Learning to Fit an Antibody to RsbW

The target is the serine-protein kinase RsbW from Cyanophyceae, or possibly one domain of it.

Target sequence: MSQTIFLQVTTSLSDLVPVLNWFEQLPHTSVPNADWLRCKTALAEVFTNSVRHAHRDMPSETPISLEANLTDSSIEIKVFDFGAGFDLSEKLSKLDEVDVMALGGRGLDLISQMVDVFTYDKTSDGRNCMKIVRYYVPIS

The binder is an antibody Fv with a heavy chain (HC) and a light chain (LC).

Starting design: VH: QVQLVQSGAEVKKPGASVKVSCKASGYTFDSHPMHWVRQAPGQGLEWMGYIYGSVGYTKYNEKFRGKATMTSDTSASTAYMELSSLRSDDTAVYYCARGEGVHWATAYWGQGTTVTVSS VL: DIVMTQSPSTLSASVGDRVTITCKASQDVYRLLAWYQQKPGKAPKLLISDASSLQSGVPSRFSGSGSGTEFTLTISSLQPDDFATYFCQQYFLITGTFGQGTKLEIK

The predicted pose of the binder on its target:
């Protein structure tokens, strides 16, 4: 079974609570608690990245759009932003550098340790999409 | 075949309130936001706000804060918009429109509800 | 708020004509602009999203172009069904705003 949900919020850290409540609406009874908690933690860090870094110089009314998909074996989260973007692979390869950690790299490092797929790509409409995927073995 | 069916026309006196309904079908009601848009006679379209019914998350155009209240009933797949302390310049057609996934622009509109405020 | 200004406010044309409607934004809205058609007593109908993406079921004589602050809607060969009012809408910000409309009338 597959279910997808959508949310659009503002560039405000106060919207993290609605974001997490929205994510909790997915029917996750078959998802092991550890996998679920890792996805929630990753979502919180991805959303915080959008507010604090991607939209740093943008009005608070700039939307952050979210999509989450739950299948029988995977949880996929997409968060869309209007920032300039960056090369995620390059930034992750430089996490040992003090300057990279000071520029928000700690959040990105945490995300990379919680999920199986972590990408950041430009979309056709000019936005950026941060995508995370965690695979899981369902509880019977 | 997404469909939005709104409640019928209303005639109200100044100072009264009105509650417009928008019944949705053809999709999972909580998966998308509901927007409300006003069109005064002979005028353009004006965004009033949106609601995500699943979490009760709302955003209002500041012009309508305190005037409009948006709610929903998920079990009835119905969104509501209530206008309080009606004035003659609240006379308009009020539309509901379903937001698209990660895009605001939408093909899915209700038929509109005419609210007339006259003494 | 982002102000959307359409020109012209009214346009008279004949069946078969090529018509162009312009929409100007007070600030950069990237490509997050839609065009709607509205006939009297009816809800708006989405024609184009993301400046140039034609909605399913909309005739190919409709096209959109532009980015940033200036956008156009073009009808290449006007048909009787096309006489209506047209609105642009920016949706870069959550407080999406509409242009004032362009009424397309039969000459």
């Amino acid at each position: 079974m597959s279910q997808t949900i959508f949310l659009q919020v503002t560039t405000s850290l106060s919207d993290l609570v609605p974001v997490l409540n929205w994510f909790e609406q997915l029917p996750h009874t078959s998802v092991p608690n550890a996998d679920w908690l890792r996805c929630k933690t990753a979502l919180a860090e991805v959303f915080t990245n959008s507010v604090r870094h991607a939209h740093r110089d943008m009005p608070s009314e700039t939307p952050i759009s979210l999509e989450a998909n739950l299948t029988d074996s995977s949880i996929e989260i997409k968060v869309f932003d209007f920032g300039a973007g960056f090369d995620l692979s390059e930034k992750l390869s430089k996490l040992d550098e003090v300057d990279v950690m000071a520029l928000g790299g700690r959040g990105l490092d945490l995300i990379s340790q919680m999920v199986d797929v972590f990408t950041y790509d430009k979309t056709s409409d000019g936005r950026n999409c941060m995508k995370i995927v965690r695979y899981y073995v369902p509880i019977s | 075949q997404v469909q939005l069916v709104q409640s019928g026309a209303e005639v109200k006196k100044p100072g009264a309130s009105v509650k417009v309904s928008c019944k949705a079908s053809g999709y999972t009601f909580d998966s998308h936001p509901m927007h409300w848009v006003r069109q005064a006679p002979g005028q353009g379209l004006e965004w009033m706000g949106y609601i995500y019914g699943s979490v009760g998350y709302t955003k209002y155009n500041e012009k309508f804060r305190g005037k409009a209240t948006m709610t929903s009933d998920t079990s009835a797949s119905t969104a509501y918009m209530e206008l309080s302390s009606l004035r003659s310049d609240d006379t308009a057609v009020y539309y509901c429109a379903r937001g698209e996934g990660v895009h605001w622009a939408t093909a899915y509109w209700g038929q509109g509800t005419t609210v007339t405020v006259s003494s | 708020d982002i102000v959307m200004t359409q020109s012209p406010s009214t346009l008279s044309a004949s069946v078969g004509d090529r018509v162009t409607i312009t929409c100007k934004a007070s600030q950069d809205v990237y490509r997050l602009l839609a065009w709607y058609q509205q006939k009297p007593g009816k809800a708006p109908k989405l024609l184009i999203s993301d400046a140039s993406s034609l909605q399913s079921g909309v005739p190919s004589r409709f096209s959109g172009s532009g980015s940033g602050t200036e956008f156009t809607l073009t009808i290449s060969s006007l048909q009787p069904d096309d006489f209506a009012t047209y609105f642009c809408q920016q949706y870069f910000l959550i407080t999406g705003t509409f242009g004032q409309g362009t009424k397309l009338e039969i000459k």

The site includes strand residues F6 to T10, helix residues from D15 to Q25, and loops carrying E61, F82 and D125. Binder residues are always marked HC or LC, and unmarked ones are the target's. Numbering is sequential along each chain.

All structures and outcomes here are computed, and none has been tested experimentally. Each mutant is built on the template, the best design so far.

HC Y57 lies against V9, D15 and P18 and hydrogen-bonds to D15, while LC D50 sits beside the like-charged D125. Does HC Y57W + LC D50H give the target a stronger partner?

Prediction: No, a much weaker one. The mutant cannot be placed reliably. Losing the tyrosine hydroxyl may cost more than easing the charge repulsion gains.

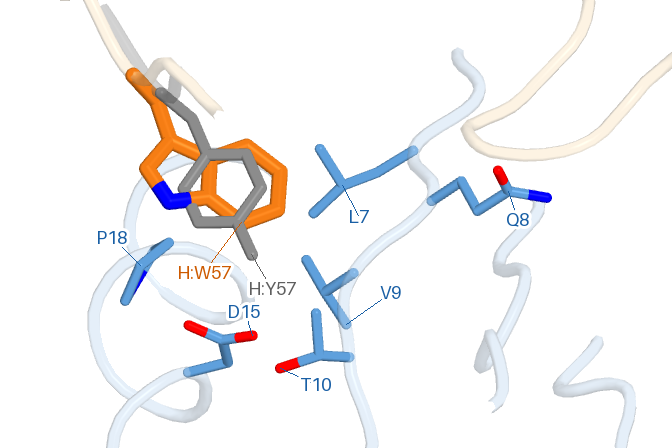
HC Y57W is overlaid on the earlier pose near V9, D15 and P18, with the old side chain gray, the new orange and target residues blue. In every panel, a dashed line is a polar contact in that particular model; the description keeps to bonds found in a majority of the models.

HC Y52 rests on L7, and HC S54 grazes Q25. What affinity change is expected for HC Y52W + HC S54T?

Prediction: A decrease. The binding geometry is uncertain, but both swaps add bulk where room may be limited.

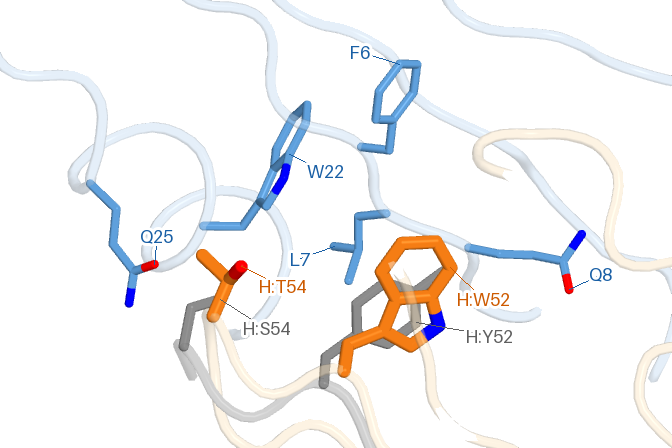
HC Y52W + HC S54T appears with L7, W22 and Q25.

HC V55 meets N21 and W22, and HC G101 brushes F6. Does HC V55Y + HC G101Y compromise binding?

Prediction: Yes, it does. No dependable pose emerges, perhaps because two large rings crowd places held by small residues.

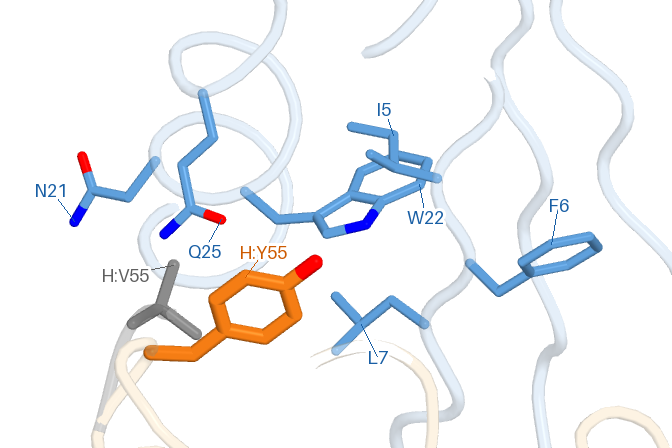
HC V55Y is shown beside N21, W22 and Q25.

HC Y52 contacts L7, and HC K59 leans on T10. Following HC Y52K + HC K59E, how does the binder compare with the template?

Prediction: It binds far worse. Its placement is unresolved, though a charge beside the nonpolar L7 could be costly, as could the charge reversal near T10.

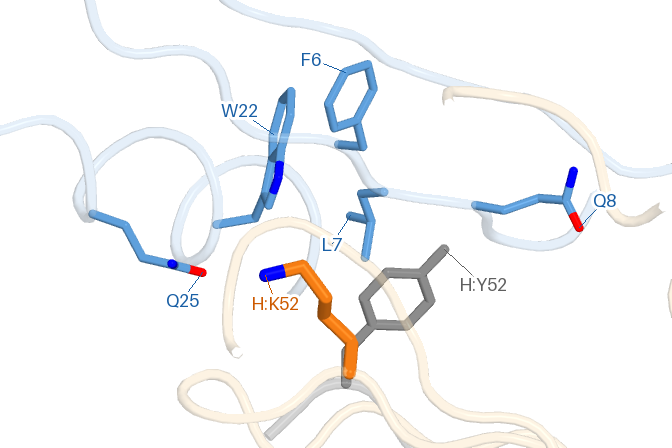
HC Y52K is drawn with F6, L7 and W22.

HC Y50 hydrogen-bonds to the Q8 backbone, and HC G101 skims F6. Is HC Y50N + HC G101I a gain or a loss for binding?

Prediction: Seemingly a loss. There is no trustworthy pose, but asparagine may be too short to reach that backbone.

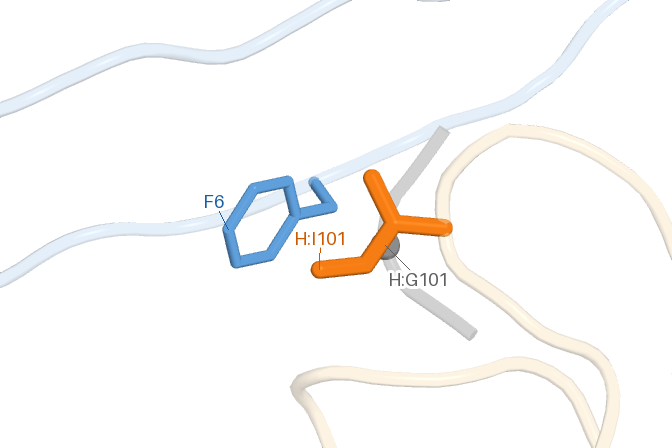
HC G101I appears next to F6.

HC H32 sits against F6, while HC H103 has no consistent partner. Does HC H32F + HC H103W make a stronger binder?

Prediction: No, a far weaker one. The larger, greasier rings may fit poorly, although the complex is too uncertain to tell.

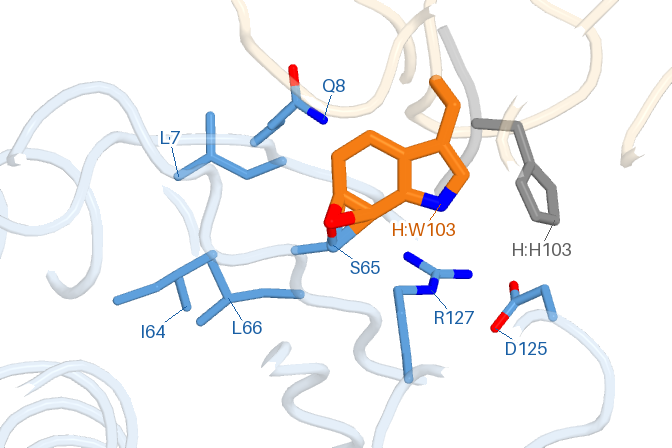
HC H103W is shown with Q8, S65, D125 and R127.

HC H32 touches F6, and HC V102 nestles against F6 and F80. How is affinity expected to change with HC H32Q + HC V102P?

Prediction: It falls. No clear binding mode appears. Both swaps alter neighbors of F6, so its ring may be less well covered.

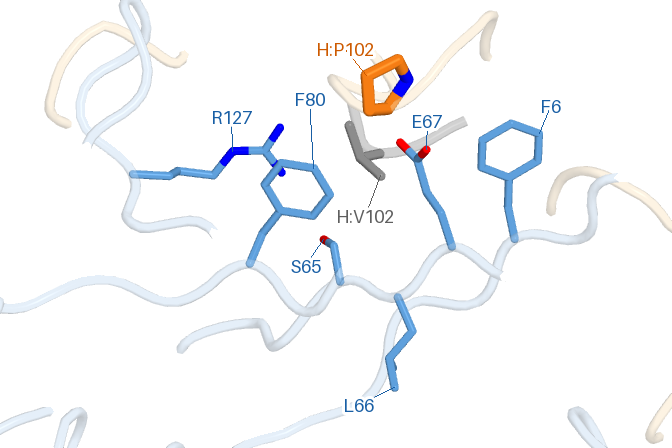
HC V102P is drawn among F6, S65 and F80.

HC V55 contacts N21 and W22, and LC L93 rests on E61. Does HC V55I + LC L93S compromise binding?

Prediction: No, it improves it, and this mutant becomes the template. HC I55 keeps both contacts and also reaches P18 and Q25, suggesting that one extra carbon fills space along the helix. LC S93 only brushes P63, which LC I94 leaves, while LC R31 gains a backbone hydrogen bond with D125. Either swap could be responsible.

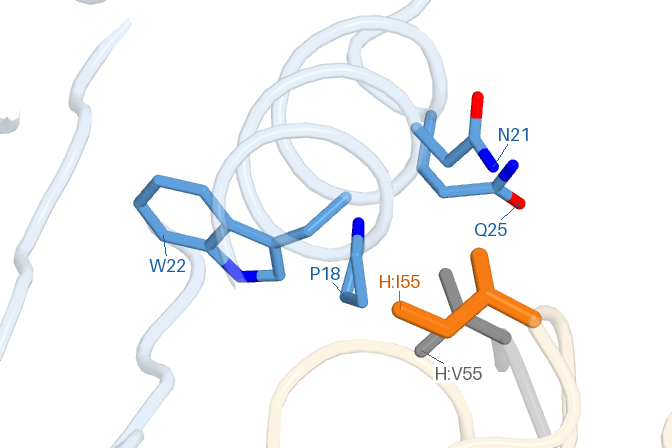
HC V55I appears with P18, N21, W22 and Q25.

HC W104 lies on L7 and Q8, and LC L32 on F82 and D125. After HC W104F + LC L32M, how does binding compare with the template's?

Prediction: It is far worse. HC F104 makes no lasting contact, LC M32 trades D125 for R127, and HC V102 loses a backbone hydrogen bond to R127. The smaller ring may fall short of the strand.

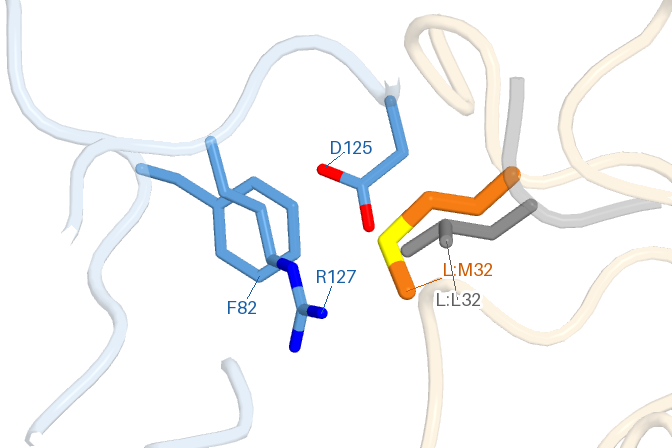
LC L32M is shown with F82, D125 and R127.

HC Y52 touches L7 and W22, and LC L32 touches F82 and D125. Is HC Y52N + LC L32M a gain or a loss?

Prediction: Seemingly a gain, and both swaps carry forward. HC N52 retains L7, while the flexible LC M32 spans F82, D125 and R127. LC I94 exchanges V9 for P63 and gains a backbone hydrogen bond with E61, though LC R31 loses its bond with D125. Since methionine is tolerated here, HC W104F is the likelier cause of the previous loss.

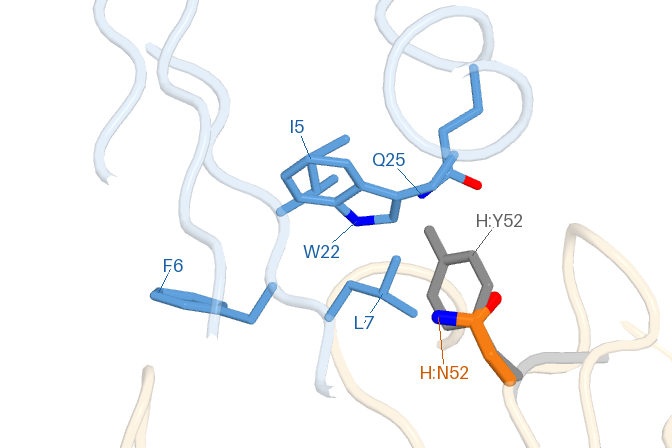
HC Y52N is drawn near L7, W22 and Q25.

HC D30 just reaches Q25, and HC H103 now grazes D125 and R127. Does HC D30N + HC H103F give the target a stronger partner?

Prediction: No, a much weaker one. HC N30 has no regular contact, HC F103 grazes the same pair, and LC I94 slips off P63. These small changes do not explain so large a drop.

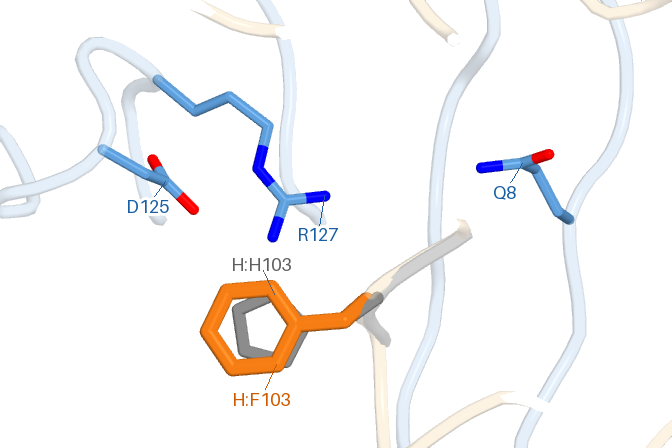
HC H103F appears beside Q8, D125 and R127.

LC S93 hydrogen-bonds to E61, while LC I94 touches T10 and P63 and pairs with the E61 backbone. What affinity change is expected for LC S93G + LC I94L?

Prediction: A large decrease. Of those contacts, only LC L94 against T10 remains. Glycine's flexibility and leucine's different branching may unsettle the loop.

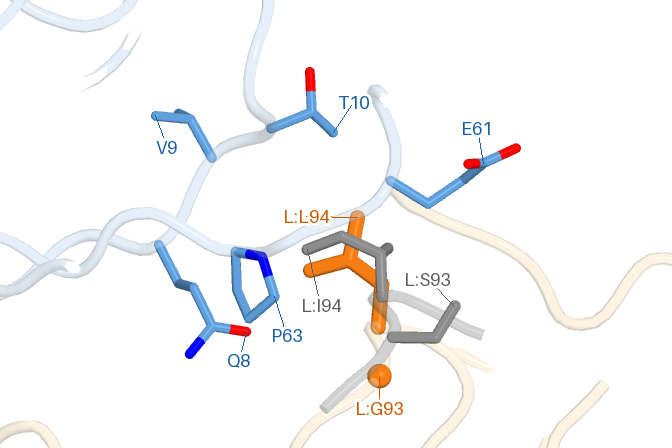
LC S93G + LC I94L is shown with T10, E61 and P63.

HC Y50 bonds to the Q8 backbone, and HC Y57 covers V9, D15 and P18. Does HC Y50E + HC Y57G compromise binding?

Prediction: Yes, severely. Both positions disengage, and nearby HC residues lose contacts with L7, P18 and Q25. New hydrogen bonds from LC R31 to S124 and D125 apparently cannot replace two tyrosine rings and their hydroxyls.

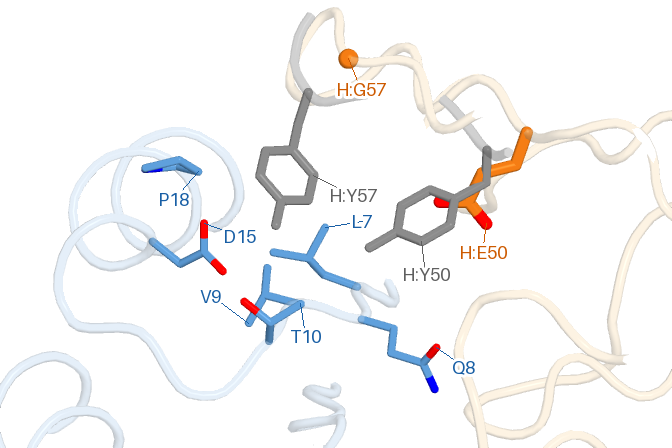
HC Y50E + HC Y57G is drawn with Q8, V9, D15 and P18.

HC P33 lightly touches F6, and LC F92 lies against T62 and F82. Following HC P33M + LC F92R, how does the binder compare?

Prediction: It binds better and becomes the template. HC M33 takes over L7 from HC N52, and LC R92 keeps F82 but not T62. HC Y50 settles against Q8, HC I55 meets Q25, and HC V102 adds a backbone hydrogen bond to S65. Methionine's nonpolar reach plausibly suits L7, but the swaps share the credit.

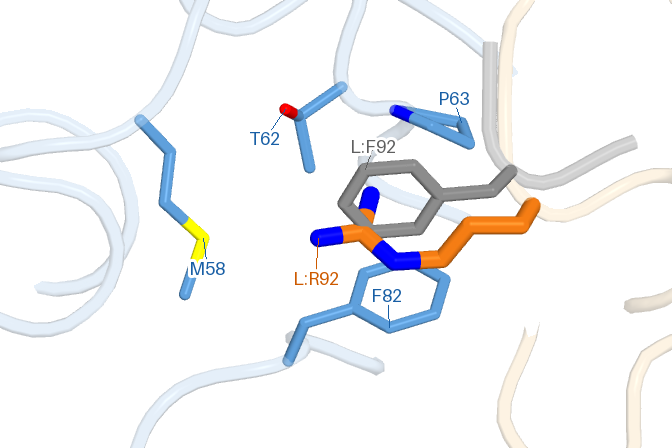
LC F92R appears with T62, P63 and F82.

LC Y30 rests on F82 and G126, and LC D50 remains beside D125. Is LC Y30F + LC D50F a gain or a loss?

Prediction: Seemingly neither, so the template stays. LC F30 keeps only F82, and LC F50 touches D125 without repulsion. That relief may be offset as LC R31 loses hydrogen bonds to S124 and D125.

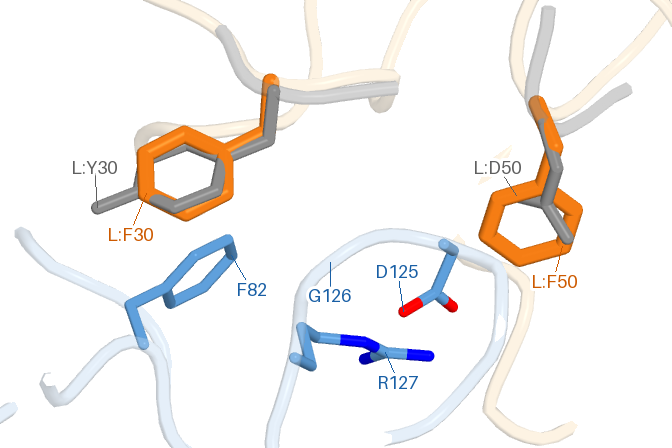
LC Y30F + LC D50F is shown near F82, D125 and G126.

HC V102 contacts F6, S65 and F80, with backbone hydrogen bonds to S65 and R127, while LC R92 touches F82. Does HC V102P + LC R92F make a stronger partner?

Prediction: No, a weaker one. HC P102 keeps those bonds but fits snugly only against F80. LC F92 regains T62, while LC Y30 loses G126 and LC R31 loses its bonds to S124 and D125. Both mutants carrying this proline fare worse, hinting that valine's fit against F6 matters.

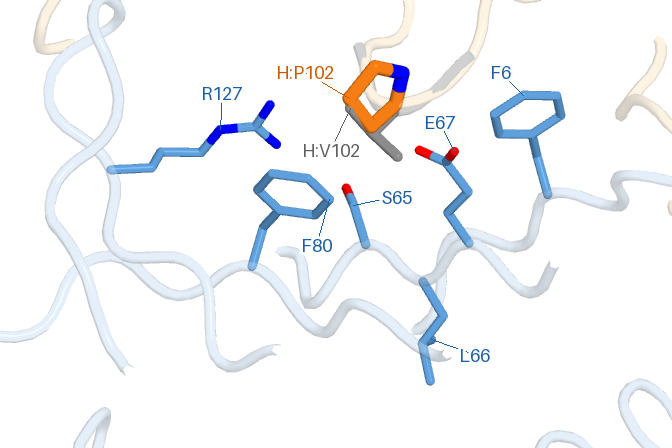
HC V102P is drawn with F6, S65, F80 and R127.

HC N52 now only skims L7, W22 and Q25, as HC G101 does F6. What affinity change is expected for HC N52D + HC G101R?

Prediction: A large decrease. HC D52 meets L7, HC R101 meets F6, HC M33 reaches Q8, and LC Y30 bonds to the F82 backbone. However, HC Y50, HC I55 and HC V102 lose close packing with Q8, Q25 and F6, respectively. Placing charges against nonpolar side chains may cost more than the new contacts return.

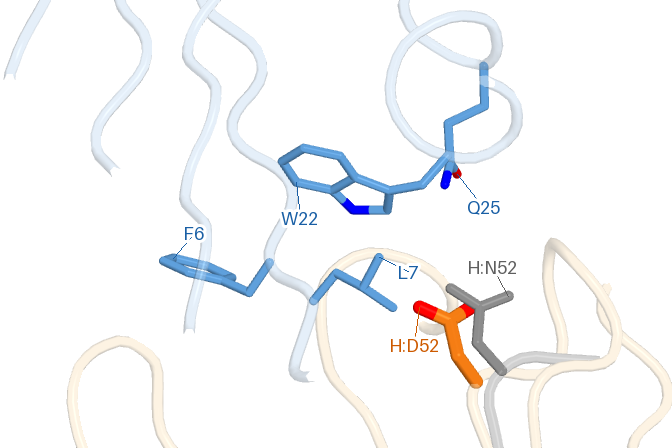
HC N52D appears beside L7, W22 and Q25.

The best design carries HC P33M + HC Y52N + HC V55I + LC L32M + LC F92R + LC L93S. Its interface is confidently modelled, and it is predicted to bind far better than the start.

Final design: VH: QVQLVQSGAEVKKPGASVKVSCKASGYTFDSHMMHWVRQAPGQGLEWMGYINGSIGYTKYNEKFRGKATMTSDTSASTAYMELSSLRSDDTAVYYCARGEGVHWATAYWGQGTTVTVSS VL: DIVMTQSPSTLSASVGDRVTITCKASQDVYRMLAWYQQKPGKAPKLLISDASSLQSGVPSRFSGSGSGTEFTLTISSLQPDDFATYFCQQYRSITGTFGQGTKLEIK

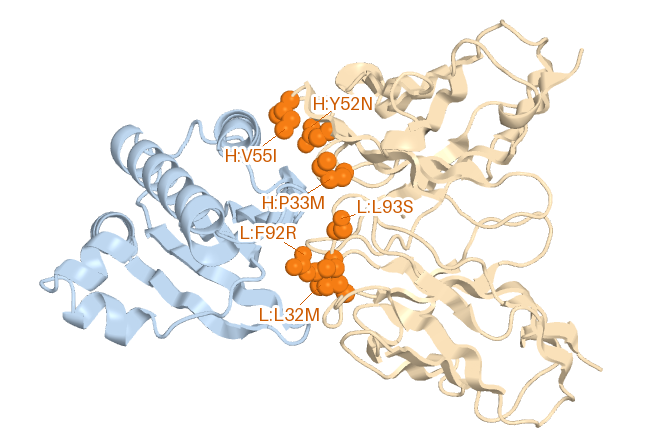
The final complex shows the target in pale blue and the binder in pale orange, with changed side chains as orange spheres.

Because the swaps come in pairs, lessons about single positions are inferences. Along the target's strands, the predictions favor nonpolar cover from HC M33 on L7 and HC V102 on F6 and F80, with HC H32 beside F6. They also favor aromatic residues that can hydrogen-bond: HC Y50 and HC W104 at Q8, and HC Y57 at D15. The helix seems to suit the medium-sized, branched HC I55, with the small, neutral HC N52 nearby.

At the target's loops, the predictions favor the long, flexible LC M32 and LC R92 around F82, and the polar LC S93 with the branched LC I94 near E61. They disfavor mutants that shrink the key aromatics, put a charge at HC position 52, or add bulk at HC positions 101 and 103. Removing the like charge beside D125 brings no predicted gain in either pairing tried.